A tyrosine sat in a loop of the binding site, next to a histidine, in a surface rich in phenylalanines and leucines. It belonged to the target, the FKBP-type PPIase domain of trigger factor from Rickettsia conorii.

Target sequence: GDQVTIDAIGYIKEKAFEDGKLNDFKVIIGSNALIPGFEKQLIGSKTGSKVDVNVTFPENYHAKDLAGKDARFVVQIKAVHTAEPT

Starting minibinder, 78 residues: SMVEKYFKILEEFLRKKGFSEKEVKKLIKKARKFAGYKKFDKALKELVEYVKKNPDISKKEAERQIRNFIALGYLPND

A model of the two together, with the target as the first chain:
Amino acid sequence: GDQVTIDAIGYIKEKAFEDGKLNDFKVIIGSNALIPGFEKQLIGSKTGSKVDVNVTFPENYHAKDLAGKDARFVVQIKAVHTAEPT
Amino acid sequence: SMVEKYFKILEEFLRKKGFSEKEVKKLIKKARKFAGYKKFDKALKELVEYVKKNPDISKKEAERQIRNFIALGYLPND
């Protein structure tokens, strides 16, 4: 699968939070290394694109400060590397 | 538990990279927030394997790795 390099910033209640920040994170699409819904929202993105990824934590999430809350991640696509057969 | 073993390995690794005890405890506390979810336990195992295989990474790179791992806990899919 393609490899995508991303930065991301997470927001809860419109406030960016430090712990929700990804820096130069590499994603291999189709690898199942990440949460699948996140990968799917990156499919078709181009270098330089910004993608909004929205998540809702389950009400019974054991991280109490997250349970039942909505978070929005603004994802910057920094690079896309296509796997090509040669 | 396997999770506690993995966190102890990460604590030792961070100490060797020059993080203070206060910094190590803070980072590990943040990472423990998501312990017990299968997908995050797998990612934790992979991080531990990475640091074992790459003992010479810089302090800056070690911080990037642990902070990226922490951020993955904020991306639940289930």

All structures and changes in binding were computed, and none was measured in the lab.

The starting binder made most of its contacts through helix 4, with help from helix 2 and loops. Each design was compared with its parent, the best design up to that point.

The R64Y variant, modelled in complex with the target, was seemingly a far weaker binder. On binder helix 4, R64 had hydrogen-bonded to the backbone of target N23 and D24. Tyrosine may have lacked the flexible reach or positive charge suited to this strand, but the variant could not be placed reliably.

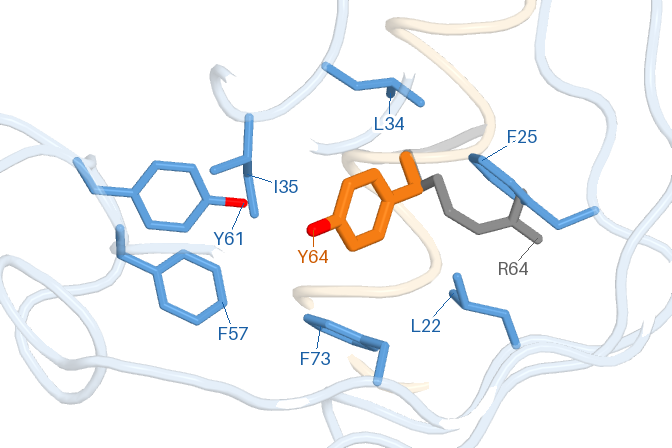
R64Y with the old binder laid onto the new pose, showing the old side chain in gray, the new in orange and target residues including L22, F25 and Y61 in blue. In every panel, a dashed line is a polar contact in that particular model; the text goes by what most predictions agree on, which may be fewer bonds.

Carrying L72F, the binder was predicted to bind far worse than the parent. L72 on helix 4 had rested against target F25, and the mutant gave no trustworthy complex. An aromatic ring was perhaps too bulky there.

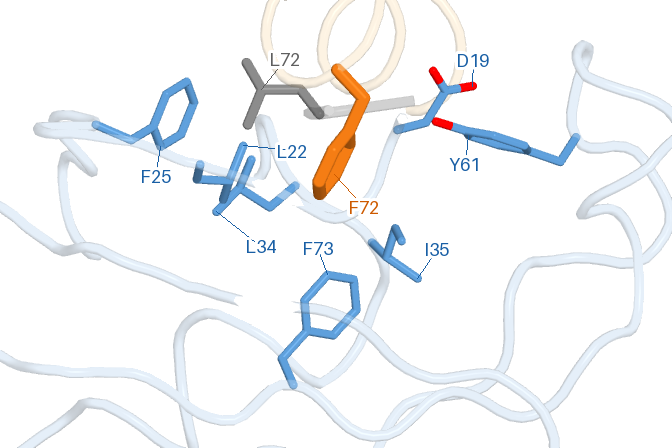
L72F with target L22, F25 and L34.

Incorporating K30R was expected to reduce affinity sharply. K30 on binder helix 2 had formed a salt bridge with target D19. Arginine kept the charge, yet its binding mode was uncertain, leaving the loss unexplained.

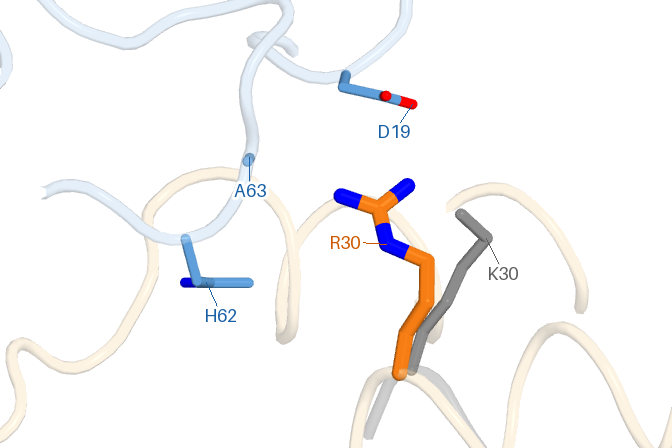
K30R with target D19, H62 and A63, the old binder laid onto the new pose.

The modelled A71Y variant was seemingly no different as a binder. A71 on helix 4 had touched target G20 and L22. Tyrosine also reached target F17, K21 and F73 and hydrogen-bonded to the G10 backbone. However, the binder shifted and its I70 and Y74 stopped packing against target D19, possibly cancelling the gain.

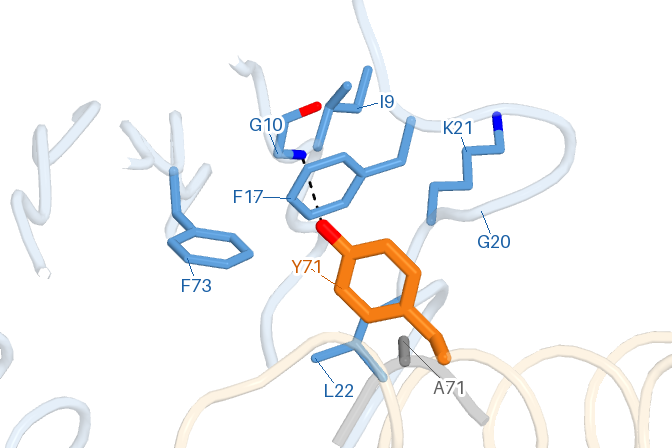
A71Y with target G10, F17, G20, L22 and F73.

With P76L, the binder was predicted to bind better, and this design became the parent. In the loop after helix 4, proline had leaned on target F57. Leucine instead made a backbone hydrogen bond to target Y61, while binder F34 and L75 gained contacts with target A63 and I35, respectively. The benefit plausibly came from the backbone NH that proline lacks.

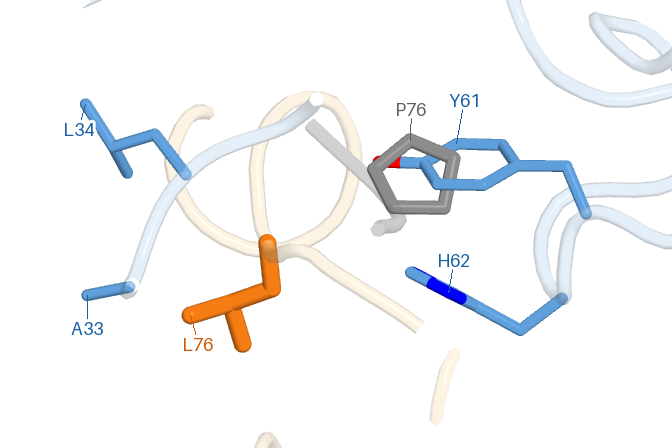
P76L with target A33, L34, Y61 and H62, the old binder laid onto the new pose.

Incorporating V51F did not appreciably alter predicted affinity. Neither residue at this helix 3 position touched the target consistently. Elsewhere, binder L76 met target A33, while binder F34 and N77 lost contact with target A63 and I35.

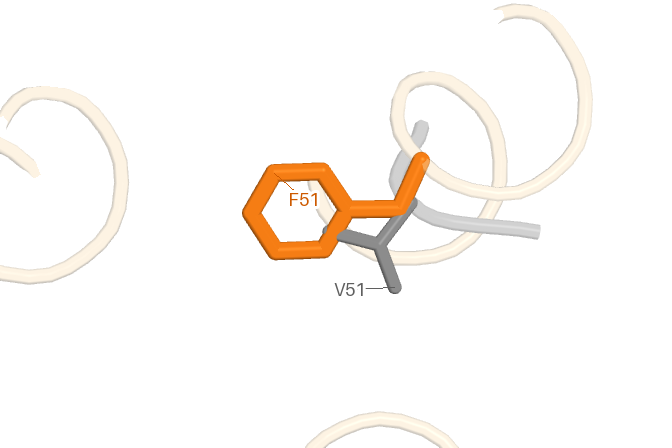
V51F, with no target residue close enough to draw.

The R64K, L72A and Y74N variant appeared in the model to bind like the parent. On helix 4, K64 traded arginine's hydrogen bonds for a salt bridge with target D24, and A72 still reached target F25. Binder N74 gave up tyrosine's packing against target F17 and D19 but hydrogen-bonded to the D19 backbone. New polar contacts may have offset the lost packing.

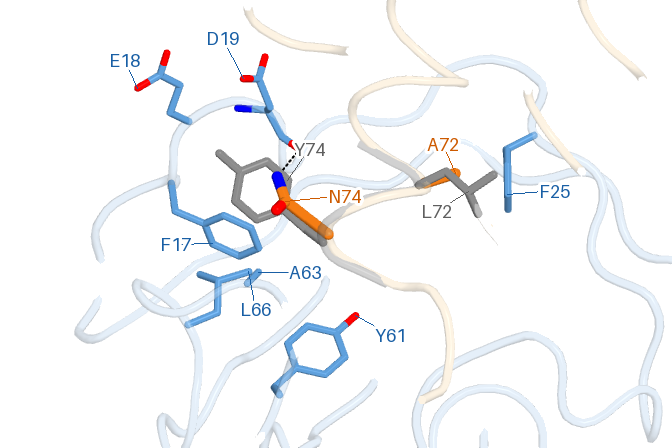
Y74N and L72A with target F17, D19, F25 and L66.

Carrying Y37T, L72V and G73H, the binder was computed to bind worse than the parent. Its loop residue Y37 had lain against target H62, whereas threonine found no lasting contact. On helix 4, V72 still touched target F25, and H73 kept the backbone hydrogen bond to target H62. Binder F34 also lost target H62 and A63, so poorer cover of that loop was a possible cause, though no mutation was isolated.

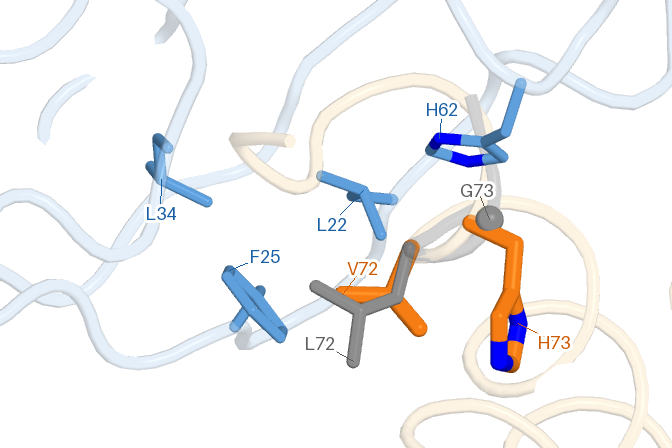
L72V and G73H with target L22, F25, L34 and H62.

Incorporating R64K alone left expected affinity about the same. The binder's lysine again lay along target N23 and D24, replacing hydrogen bonds to their backbone with a salt bridge to D24. Together with the tyrosine result, this suggested that either long, positive side chain suited the strand.

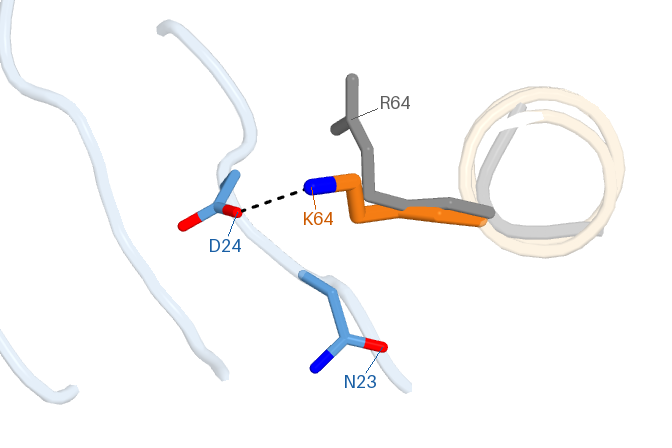
R64K with target N23 and D24.

The L75W variant, modelled on the target, seemed neither stronger nor weaker. On binder helix 4, L75 had nestled among target L22, I35, F38 and F73. Tryptophan kept the backbone hydrogen bonds to target I35 and Y61, exchanged I35 and F38 packing for F17, G20 and F57, and bonded to the G20 backbone. This hydrophobic pocket apparently accepted a larger ring without rewarding it.

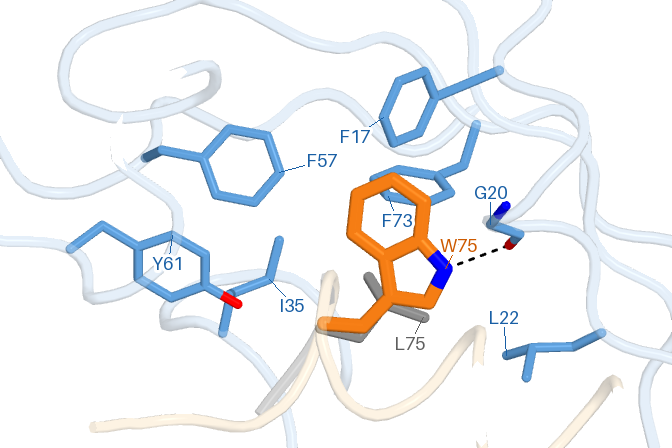
L75W with target F17, G20, L22, F57 and F73.

With K30W, R64K and N77M, the binder was predicted to bind far worse than the parent. W30 lost the salt bridge to target D19 and found no steady partner, and binder K33 lost its bridge to target D65. Binder K64 paired with target D24, while M77 in the terminal loop extended its packing to target P36, P58 and Y61. Since R64K alone had been neutral, suspicion fell on the other mutations, with the lost helix 2 charge one plausible cause.

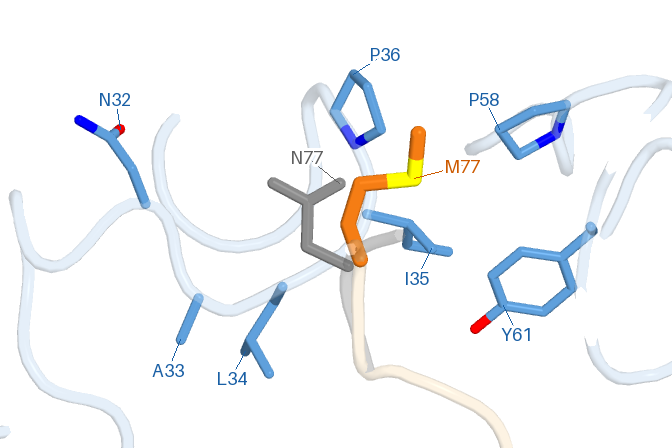
N77M with target A33, L34, I35, P36, P58 and Y61.

Incorporating L76S made little difference to computed affinity. Serine kept the binder loop's backbone hydrogen bond to target Y61, although packing around binder L72 and L75 changed. This supported the idea that position 76 contributed mainly through its backbone.

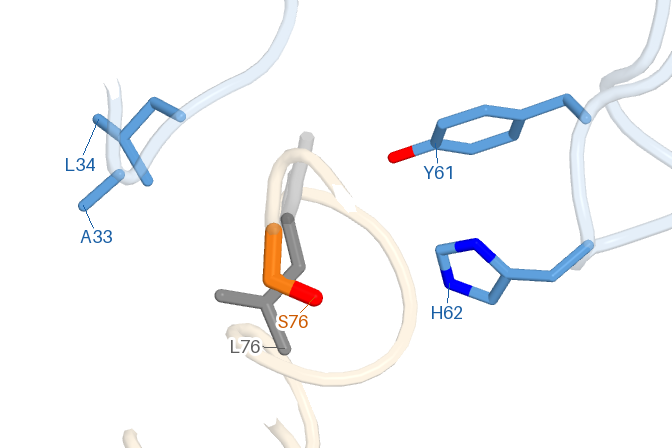
L76S with target A33, L34, Y61 and H62.

The modelled L75V variant was seemingly a slightly weaker binder. Valine retained the backbone hydrogen bonds and touched target L34 and F73, but lost leucine's packing with target L22, I35 and F38. It was probably too short to fill the pocket as well.

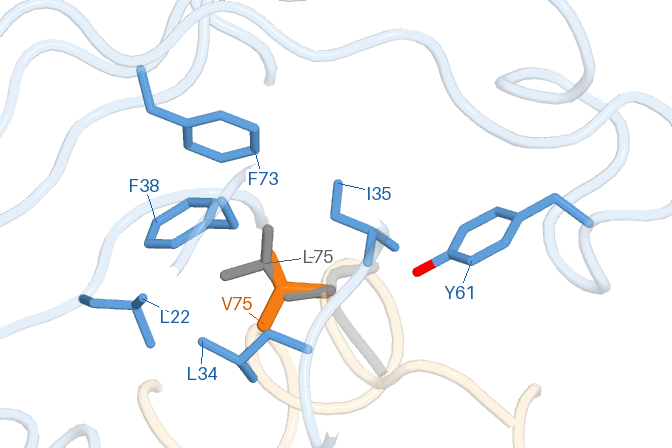
L75V with target L22, L34, I35, F38 and F73.

Carrying A71E, the binder was expected to bind worse than the parent. Glutamate kept alanine's contacts with target G20 and L22, adding contact with D19 and a hydrogen bond to the G20 backbone. Tyrosine had been tolerated here, so a negative charge beside target D19 seemed a likelier problem than size.

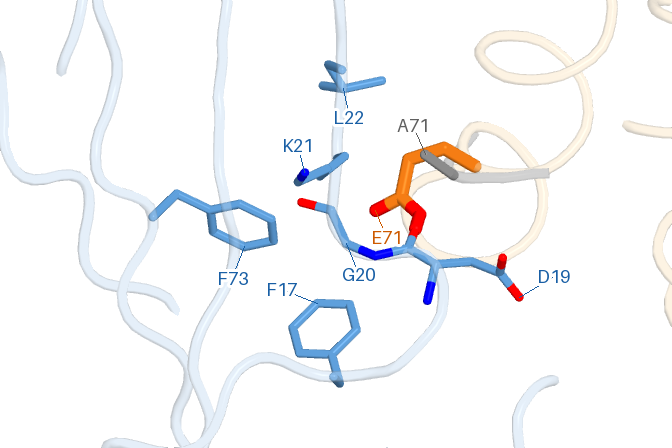
A71E with target D19, G20 and L22.

Incorporating Y74V, L75Y and L76V left predicted affinity essentially unchanged. Binder V74 kept target F17 and L66 and exchanged D19 for G20 and F73. Binder Y75 occupied the pocket, reaching target A8 and hydrogen-bonding to the G20 backbone, while the backbone of binder V76 bonded to target Y61 and H62. This stretch apparently tolerated a redistribution of hydrophobic bulk.

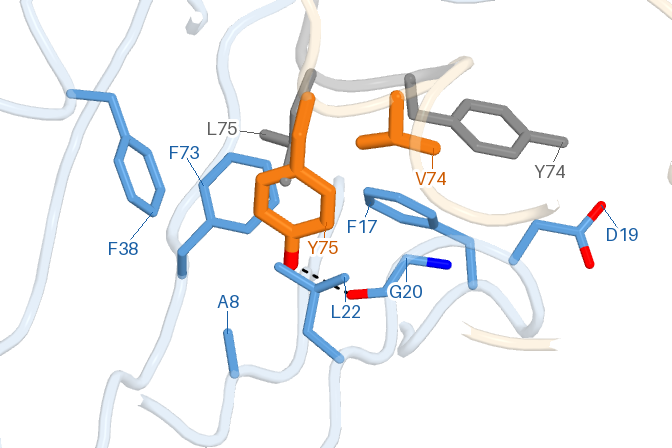
L75Y and Y74V with target A8, F17, G20, L22, F38 and F73.

The D78N variant, modelled in the complex, was seemingly a stronger binder and became the parent. The binder's terminal aspartate had only grazed target H62. Asparagine hydrogen-bonded to the backbones and side chains of target N60 and H62 and lay against Y61. An amide can donate as well as accept hydrogen bonds, which probably suited this loop better than a carboxylate.

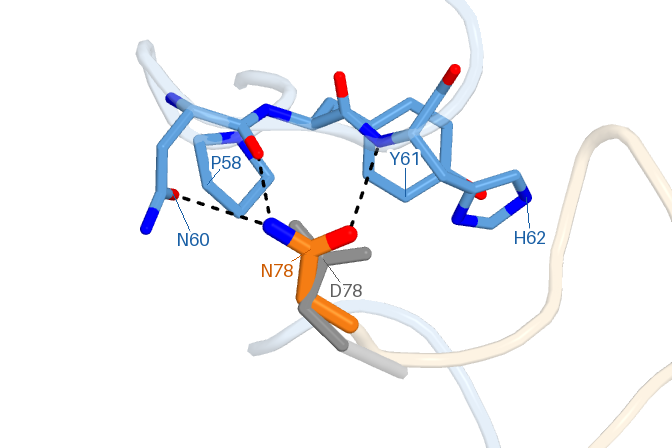
D78N with target P58, N60, Y61 and H62.

Carrying K5R, Y37L and Y74L, the binder was predicted to bind better than the parent, and all three mutations were kept. Position 5 on helix 1 made no steady target contact before or after. The leucines preserved the tyrosines' packing, L37 with target H62 and L74 with target F17, D19 and L66. Binder K30 gained a salt bridge with target E18, and binder K39 bonded to the backbone of target N32, although other contacts lapsed. These adjustments may have helped, but no single mutation could be credited.

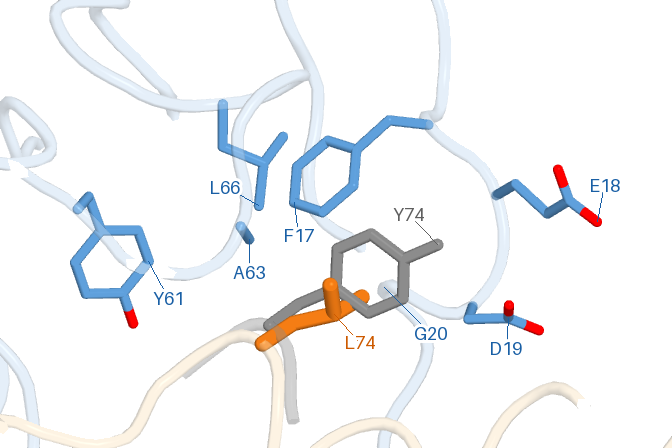
Y74L with target F17, E18, D19, Y61 and L66.

Incorporating L72Y, G73Y and N77I was computed to reduce affinity greatly. Binder Y72 touched target L34 as well as F25, and binder Y73 kept its backbone bond to target H62. Binder I77 lost asparagine's hydrogen bond to the target N32 backbone and packed against A33, I35 and P36. The bridge from binder K30 to target E18 also disappeared. The ring at position 72 recalled L72F, but any of the three mutations could have contributed.

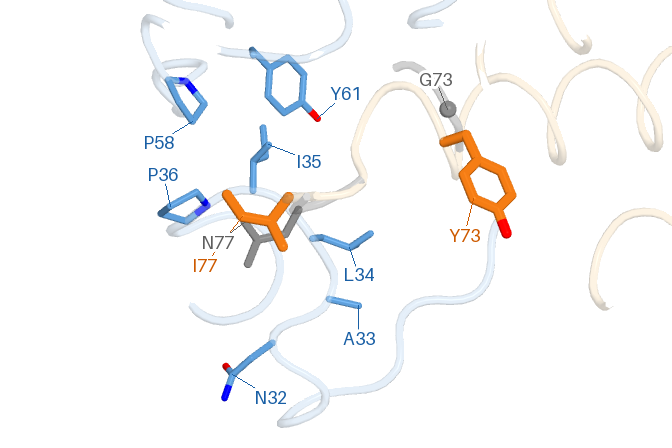
N77I and G73Y with target N32, A33, I35, P36 and Y61.

The V51F variant, modelled on this newer parent, seemed a slightly stronger binder and was kept. The helix 3 position still had no steady target contact. Binder N78 regained hydrogen bonds to target N60 and H62, while binder K39 lost its bond to target N32. The same mutation had earlier been neutral, so any benefit was presumably indirect and dependent on the surrounding sequence.

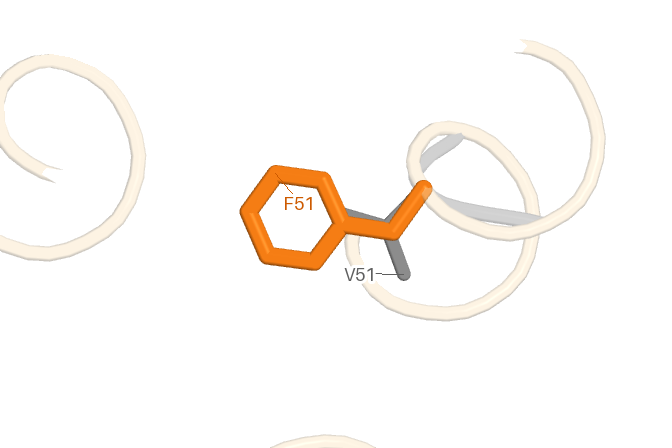
V51F, with no target residue near enough to appear.

That design was the best overall. It carried K5R, Y37L, V51F, Y74L, P76L and D78N, had a confidently modelled interface, and was predicted to bind far better than the starting binder.

Final sequence: SMVERYFKILEEFLRKKGFSEKEVKKLIKKARKFAGLKKFDKALKELVEYFKKNPDISKKEAERQIRNFIALGLLLNN

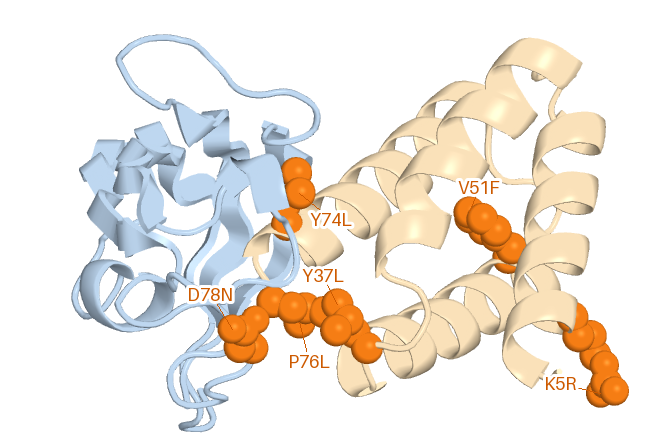
The whole final complex, with the target pale blue, the binder pale orange and side chains that differ from the start as orange spheres.

The predictions favored a binder whose helix 4 laid hydrophobic side chains into the site. Position 75 did best with leucine or a larger aromatic against target L22 and F73. Leucine served at position 74, which was permissive, at 72 against target F25, and at loop position 37 against target H62. Around this core, the models favored lysine at binder position 30 for target E18 and D19, and arginine or lysine at 64 for target N23 and D24. In the binder's tail, they preferred a free backbone NH at 76 for target Y61 and asparagine at 78 for target N60 and H62.

The binder choices to avoid, by the same predictions, were proline at 76, aromatics at 64 or 72, acidic residues at 71 or 78 and, more mildly, valine at 75. Every design that replaced binder K30, G73 or N77 also fared worse, though the latter two were only changed alongside other mutations.